# Mutating a minibinder against the thioesterase YigI

The target was the bacterial medium/long-chain acyl-CoA thioesterase YigI: MTPVFERILASFRQQSFMQTLGAQLTDAKEGEVSIELPFSDALCQQQGFLHAGVVATLADNVCGYAALTQTPDGADVVTAEFKINFVRPAIGERLVAQGTVETVGKRLCVCRGEVSAISQGTRKTVALVQATVAIV

The starting design was a 77-residue minibinder: RKAKITELFIQLRKFRKYLIAEASFYVEDGKISEEEIEGIANALKEILKRETGKDDGFQVEVSKRTYFYSIIVRIKI

A model of the two together, with the target as the first chain:
Amino acid sequence: MTPVFERILASFRQQSFMQTLGAQLTDAKEGEVSIELPFSDALCQQQGFLHAGVVATLADNVCGYAALTQTPDGADVVTAEFKINFVRPAIGERLVAQGTVETVGKRLCVCRGEVSAISQGTRKTVALVQATVAIV
Amino acid sequence: RKAKITELFIQLRKFRKYLIAEASFYVEDGKISEEEIEGIANALKEILKRETGKDDGFQVEVSKRTYFYSIIVRIKI
């Protein structure tokens, strides 16, 4: 495994919340991270769509980890803020979240993220996010 | 020679009219062969056969990322 992937995977493995959700780190490289989530009835809101909080968690994590790939060893990140737009219902066999670094500064990174729902080769965007991630 | 597979997760779930069996894992060392992937897919088919009594109509999907693999077998119920 690459050092970047190992670094992100090590941090991801320590998040018991991601384990509770059943989330999976599927890729991590310089400035880009992907996380996927299989559908579960336990994560749904009252109409049978995956809860907006679940979608937002994936969006935040892919942005934070994308930023982490752009920091020196030993540094860490904390999300300072993000804005998310939910553009379609979160319904599909799984969600795919992808985060990318837009800019890297000394103390802050700006990241973009997208969450999509996947069913049998069909992909639909469910959320768009922009995040400011602080380097600590 | 043999791939080192870690964090093997096997899930059986329903979505709409499908029963889905999925195996997901990381390959840390080595390269997983097509024969190994087929072996896993066949094991998932056996799980679905036991649950449904059906022995055909399986849809197989293999997703490969850099180190992450997901093998999905689904059947309409």
């Amino acid at each position: 495994m690459t050092p970047v992937f190992e670094r992100i995977l090590a941090s991801f493995r320590q998040q018991s919340f991601m384990q509770t959700l059943g989330a999976q780190l599927t890729d991590a490289k310089e400035g880009e991270v992907s996380i996927e989530l299989p559908f579960s009835d336990a994560l749904c809101q009252q109409q049978g769509f995956l809860h907006a909080g679940v979608v937002a968690t994936l969006a935040d994590n892919v942005c934070g980890y994308a930023a982490l790939t752009q920091t020196p060893d030993g540094a860490d990140v904390v999300t300072a803020e993000f804005k998310i737009n939910f553009v379609r219902p979160a319904i599909g066999e799984r969600l795919v979240a992808q985060g990318t670094v837009e800019t890297v500064g000394k103390r802050l990174c700006v990241c973009r993220g997208e969450v999509s729902a996947i069913s049998q080769g069909t992909r639909k965007t469910v959320a768009l996010v922009q995040a400011t991630v602080a380097i600590v | 020679r043999k791939a080192k597979i870690t964090e093997l997760f096997i899930q059986l779930r329903k979505f709409r009219k499908y029963l889905i069996a999925e195996a997901s894992f990381y390959v840390e060392d080595g390269k997983i062969s097509e024969e190994e992937i087929e072996g896993i897919a066949n094991a998932l088919k056996e799980i679905l056969k036991r649950e449904t009594g059906k022995d055909d109509g399986f849809q197989v999907e293999v997703s490969k990322r850099t180190y992450f693999y997901s093998i999905i077998v689904r059947i309409k119920i």

The site on the target included a hydrophobic N-terminal patch (Met1, Phe5, Leu9) with Arg13 nearby, a strand carrying Gln24 to Thr26, and a mixed surface of Glu36, Pro38, Phe39, Ile91 to Arg94, and Gln120. All structures and outcomes here were computed, and nothing was measured in the lab.

## Round 1: E28K/R74I

With E28K/R74I, the binder was predicted to hold the target more loosely than the start did. Binder loop residue Lys28 still lay against target Met1 but lacked the glutamate's salt bridge to target Arg13. Strand residue Ile74 gave up the arginine's bridge to target Glu93 and its packing on Gln120. Either broken charge pair could have been responsible, and the start remained the running best.

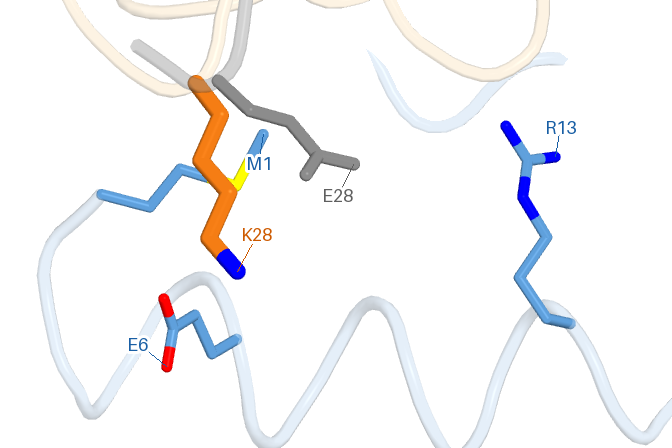
E28K near target Met1, Glu6 and Arg13, with the old side chain gray, the new one orange and target residues blue. Only one of the repeated predictions is pictured each time, with dashes for its possible hydrogen bonds; the discussion ignores those that don't recur across predictions.

## Round 2: Y18K/Y26A

Modelled engagement of the target by the Y18K/Y26A variant waned sharply. On the binder's second strand, Tyr26 had covered target Met1, Phe5 and Leu9 and hydrogen-bonded to the Leu25 backbone, whereas alanine only grazed Met1. Binder Lys18 kept a hydrogen bond to target Gln120 without the tyrosine's packing. Uncovering the hydrophobic patch seemed the likelier cause, though neither mutation was tested alone. Both were dropped.

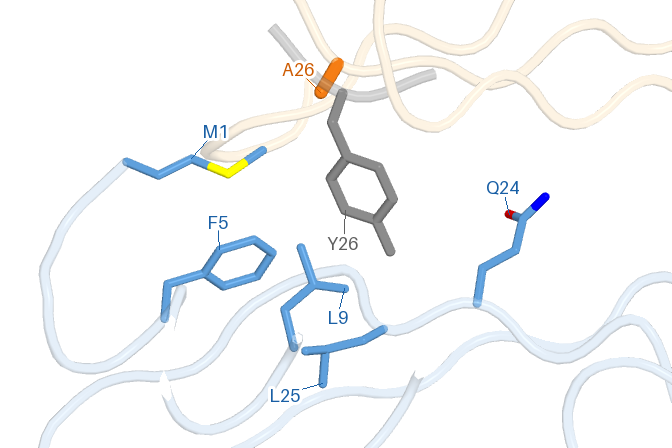
Y26A with target Met1, Phe5, Leu9, Gln24 and Leu25.

## Round 3: Y26I/R65L

When Y26I/R65L was applied, predicted binding stayed about flat. Binder Ile26 still packed against target Phe5 and Leu9, although the Met1 contact and backbone hydrogen bond were gone. Loop residue Leu65 lost the arginine's salt bridge to target Glu36 but rested on Thr26 and Asp27. Nonpolar bulk may have sufficed, helped by new packing from binder Glu7 and Phe9. The running best was unchanged.

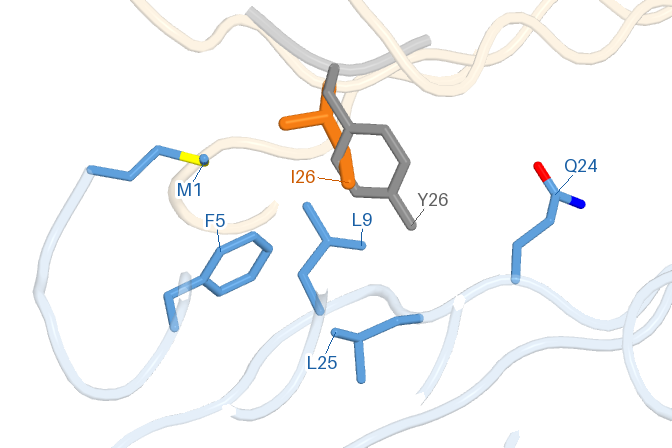
Y26I with target Met1, Phe5, Leu9, Gln24 and Leu25.

## Round 4: Y67S/R74H

Under Y67S/R74H, computed affinity went down. Binder loop residue Ser67 stayed against target Met1 and Phe5 but lacked the tyrosine's hydrogen bond to the Thr2 backbone. Binder His74, shorter than arginine and mostly uncharged, only brushed target Glu93 and Gln120. Lost reach at either position was a plausible cause, and neither mutation was kept.

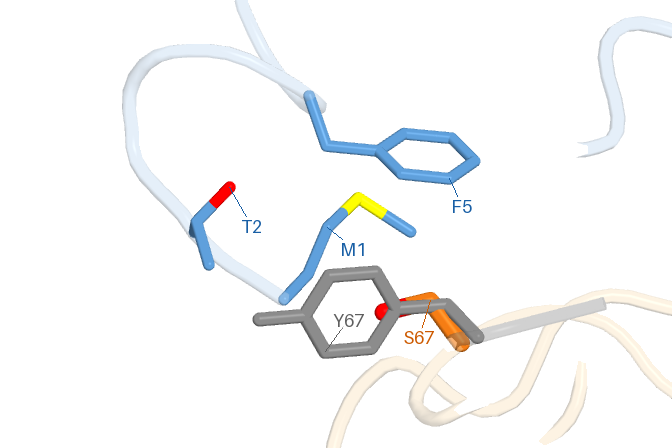
Y67S beside target Met1, Thr2 and Phe5.

## Round 5: F15V/E22M

As for F15V/E22M, the binder was expected to bind more loosely. Phe15, on its first strand, had lain across target Phe39, Ile91, Gly92 and Glu93, a surface that valine hardly reached. Binder Met22 exchanged a salt bridge with target Arg94 for packing on Pro38. That packing apparently could not make up for the missing ring and charge, and the pair was dropped.

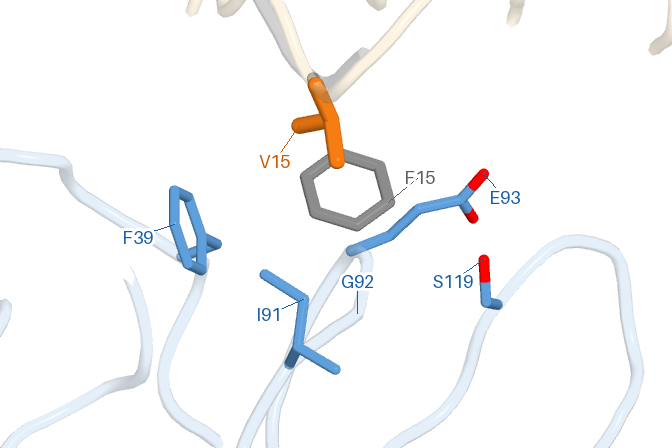
F15V with target Phe39, Ile91, Gly92, Glu93 and Ser119.

## Round 6: Q59E/R65A

Predicted engagement by the Q59E/R65A variant waned. On the binder's third strand, Glu59 preserved the glutamine's hydrogen bond to target Gln120. Binder Ala65 lost the bridge to target Glu36 and, unlike the earlier leucine, nearly all packing on Thr26. That made the short side chain the main suspect. The start stayed in place.

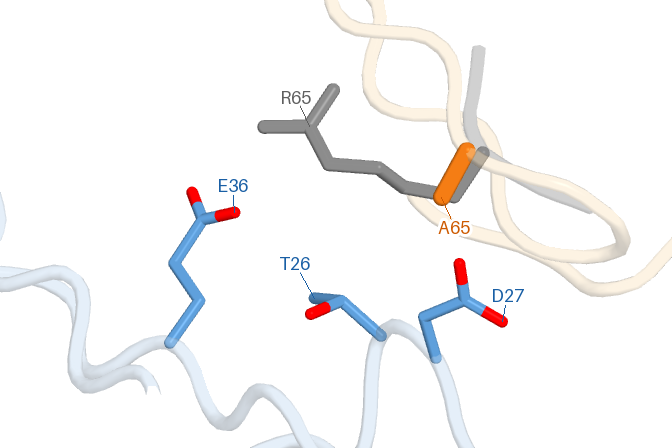
R65A near target Thr26, Asp27 and Glu36.

## Round 7: T6I/Q59E

With T6I/Q59E applied, modelled binding stayed roughly level. Binder loop residue 6 skimmed target Arg13 as threonine, and Met1 too as isoleucine, while Glu59 again held target Gln120. Neither was kept, but the result added to the suspicion that R65A had caused the previous decline.

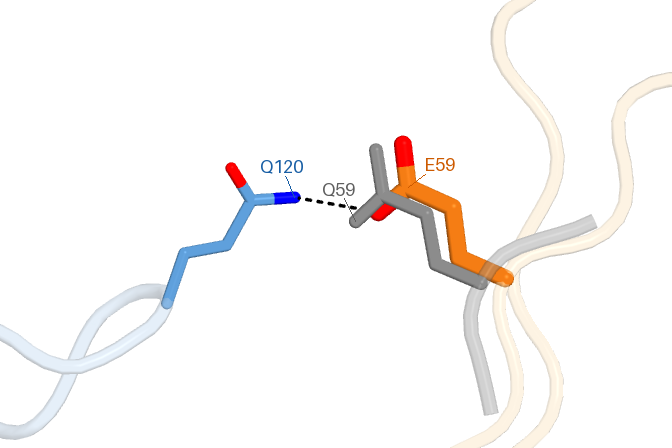
Q59E beside target Gln120.

## Round 8: F15Y/Y67I

Under F15Y/Y67I, predicted affinity fell. Binder Tyr15 retained the ring's packing and added a hydrogen bond to the target Gly92 backbone. Binder Ile67 still met target Met1 and Phe5 but, like serine, lost the bond to Thr2, and binder Tyr26 came off Met1. The losses at the target's N terminus may have outweighed the new bond. Both mutations were discarded.

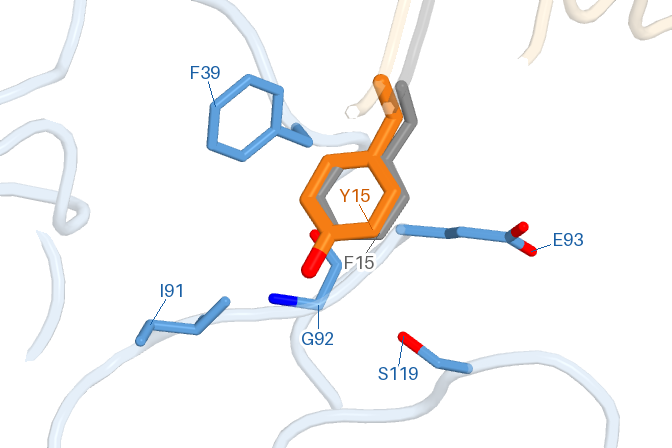
F15Y with target Phe39, Ile91, Gly92, Glu93 and Ser119.

## Round 9: K14G

With K14G, the binder was predicted to bind much like the running best. Lysine and glycine alike made only glancing contact with target Phe39 from the first strand, so there was probably little to lose. Lys14 stayed.

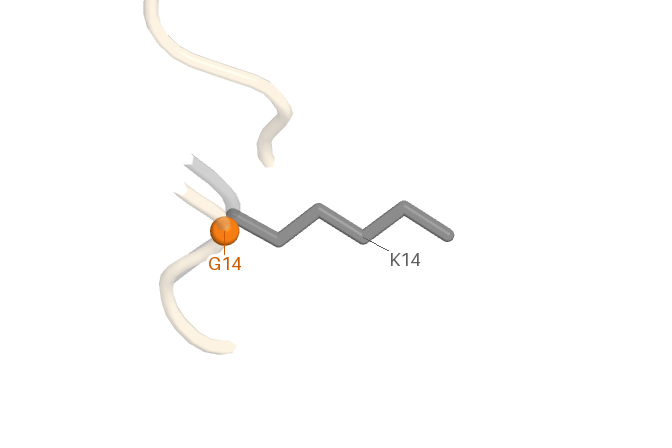
K14G, with no target residue close enough to be drawn.

## Round 10: Y69F

Computed engagement by the Y69F variant intensified. Neither ring made steady target contact from the binder's fourth strand, so direct contacts did not explain it. Elsewhere, binder Glu28 gained a backbone-to-backbone hydrogen bond with target Met1, binder Tyr67 settled against target Thr2, and binder Glu61 replaced Glu22 as the partner of target Arg94. Hydrogen bonds from binder Gln59 and Thr66 disappeared. Removing the hydroxyl may have changed how the binder sat. Y69F became the running best.

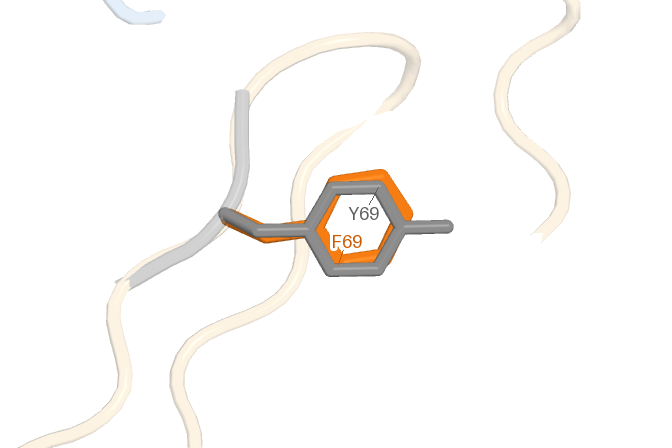
Y69F, with no target residue near enough to show.

## Round 11: I72T

When I72T was added, expected binding stayed about flat. Either side chain at this fourth-strand position only grazed target Arg94, whose salt bridge switched from binder Glu61 back to Glu22. The position seemed peripheral, and Ile72 was retained.

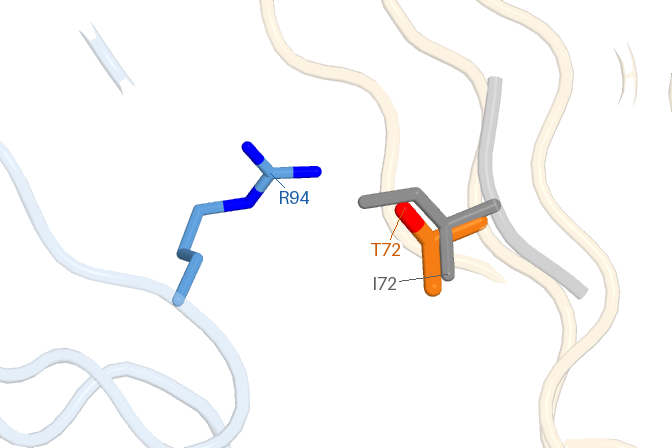
I72T near target Arg94.

## Round 12: E7D/S63L

Under E7D/S63L, modelled affinity went up. Binder loop residue Asp7 maintained the salt bridge to target Arg13. On the third strand, Leu63 packed against target Arg94 where serine had made no lasting contact, and binder Tyr26 gained packing on target Leu25. Leucine suits an arginine's aliphatic stem, which may have helped, though the shorter acid could also have contributed. Both joined the running best.

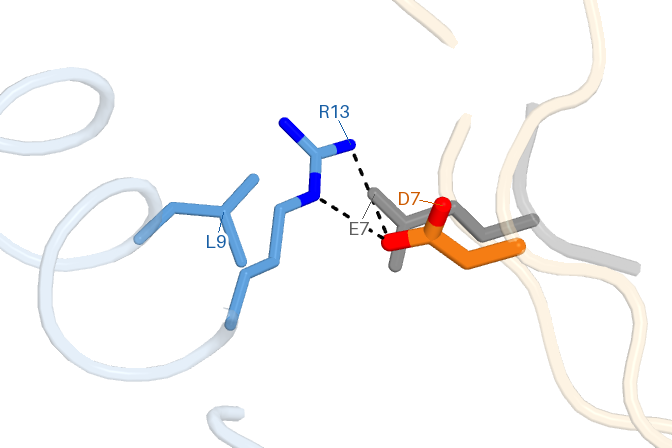
E7D beside target Leu9 and Arg13.

## Round 13: Y26F

With Y26F, the binder was predicted to grip more loosely. Its ring still covered target Met1, Phe5 and Leu9, but the packing and backbone hydrogen bond at Leu25 were lost, suggesting that the hydroxyl helped seat the ring. Isoleucine had managed without that bond, though with a different shape, background and accompanying mutation. Tyr26 stayed.

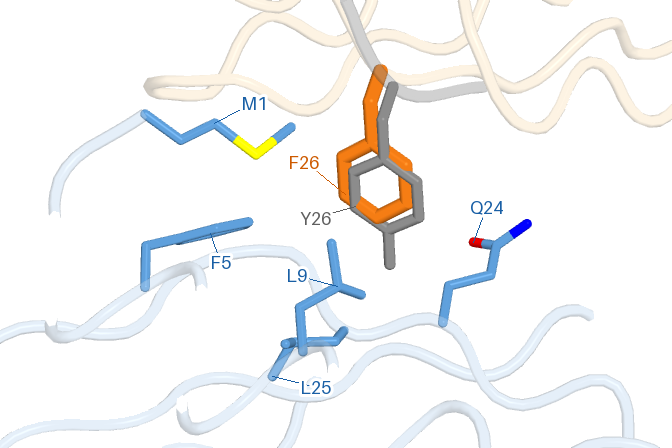
Y26F with target Met1, Phe5, Leu9, Gln24 and Leu25.

## Round 14: R13M/R65G

Expected engagement by the R13M/R65G variant weakened. Replacing the binder's first-strand Arg13 with methionine moved its packing from target Pro38 to Phe39 and Glu93 and removed a like charge near Arg94. Binder Gly65, however, left target Thr26 and Glu36 entirely. As with alanine, the missing side chain may have been costly, and glycine could also have loosened the loop. Neither was kept.

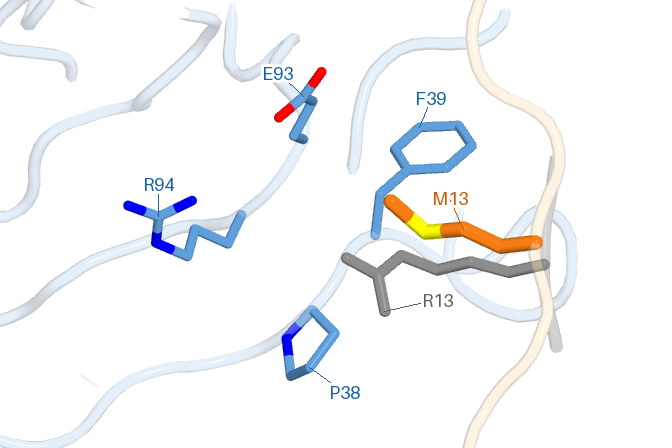
R13M with target Pro38, Phe39, Glu93 and Arg94.

## Round 15: S24N/R74N

When S24N/R74N was applied, computed binding went down. On the binder's second strand, Asn24 kept the serine's hydrogen bond to target Gln24 and added packing. Binder Asn74 lost hold of target Glu93 and Gln120. Isoleucine, histidine and asparagine at 74 had each accompanied a decline, pointing to the arginine's salt bridge, although none was tested alone. The pair was dropped.

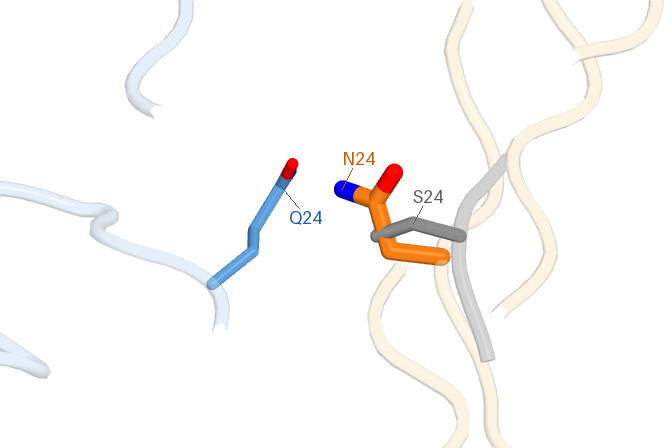
S24N beside target Gln24.

## Round 16: L63T

Under L63T, predicted affinity dropped. The smaller threonine scarcely reached target Arg94, and binder Glu61 displaced Glu22 as that residue's salt-bridge partner. This single mutation supported the idea that leucine's nonpolar packing was useful, and Leu63 stayed.

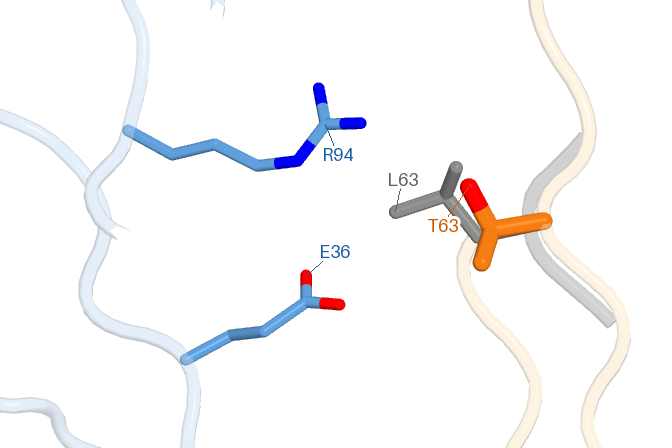
L63T near target Glu36 and Arg94.

## Round 17: F9R/F68S

With F9R/F68S, the binder was predicted to hold the target more tightly. First-strand Phe9 had made no steady contact, whereas Arg9 hydrogen-bonded to target Gln19 and the Gly22 and Ala23 backbone, and lay against Gly22. Fourth-strand Ser68 kept contact with target Thr26 and swapped the ring's packing on Gln24 for a hydrogen bond. Target Gln24 also gained a bond to the binder's Phe25 backbone while losing that to Ser24. Polar groups seemed to suit this stretch, and both mutations were carried forward, their shares unresolved.

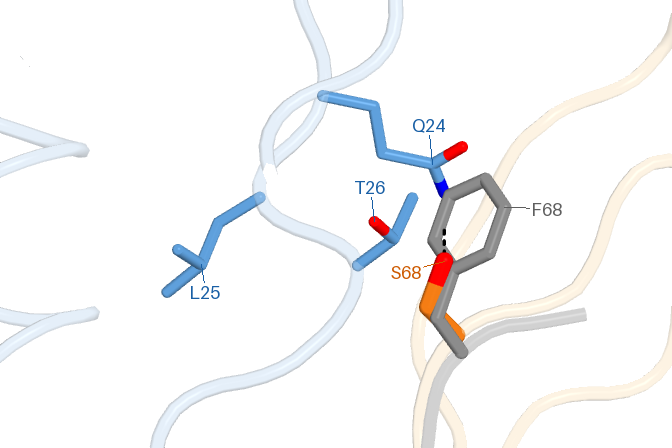
F68S with target Gln24, Leu25 and Thr26.

## Round 18: R65K/S70A

Modelled engagement by the R65K/S70A variant persisted essentially unchanged. Binder Lys65 kept the packing on target Thr26 but shed the Glu36 bridge, a Gln24 hydrogen bond and a close approach to the like-charged Arg94. Fourth-strand Ala70 lost the serine's bond to target Gln24. Those bonds were perhaps dispensable, or offset by reduced repulsion. The running best stood.

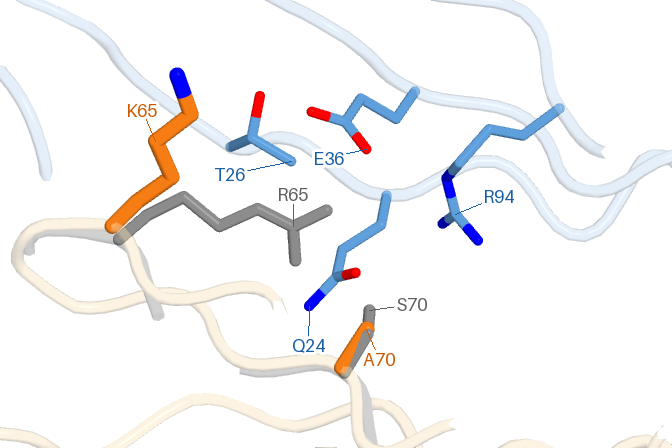
R65K/S70A with target Gln24, Thr26, Glu36 and Arg94.

## The overall best: E7D/F9R/S63L/F68S/Y69F

This design had a confidently modelled interface and was predicted to bind far better than the start: RKAKITDLRIQLRKFRKYLIAEASFYVEDGKISEEEIEGIANALKEILKRETGKDDGFQVEVLKRTYSFSIIVRIKI

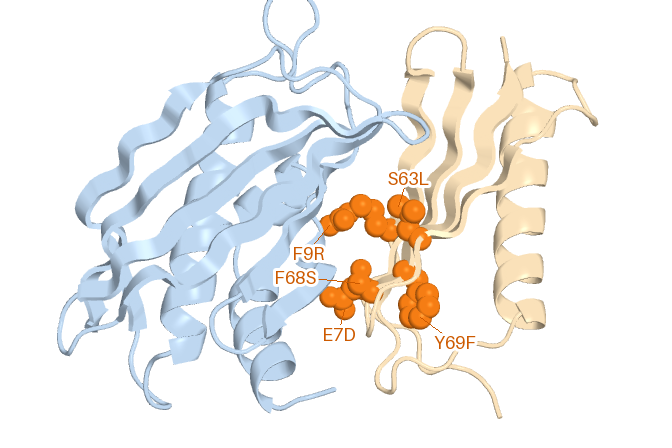
The whole final complex, with the target pale blue, the binder pale orange and side chains that differ from the start as orange spheres.

## What this target wants from a binder

At the target's N-terminal patch, the predictions favored tyrosines at binder positions 26 and 67, which combined hydrophobic cover with hydrogen bonds to the target backbone. They also favored Phe15 across target Phe39 and Ile91 to Glu93, and Leu63 against target Arg94. Binder position 65 seemed to need enough length to reach target Thr26 more than it needed a charge.

Among polar contacts, the favored design placed an acid at binder position 7 opposite target Arg13, Glu22 opposite target Arg94, and Arg74 opposite target Glu93. Binder Arg9 and Ser68 together suited the target's Gln19 to Gln24 stretch. Phenylalanine was preferred to tyrosine at binder position 69, probably indirectly.

The predictions argued against Phe26 and Thr63 in the binder, each tested alone. With less certainty, since the mutations came in pairs, they also disfavored Ala26, Val15, Lys28, alanine or glycine at 65, and giving up Tyr67 or Arg74.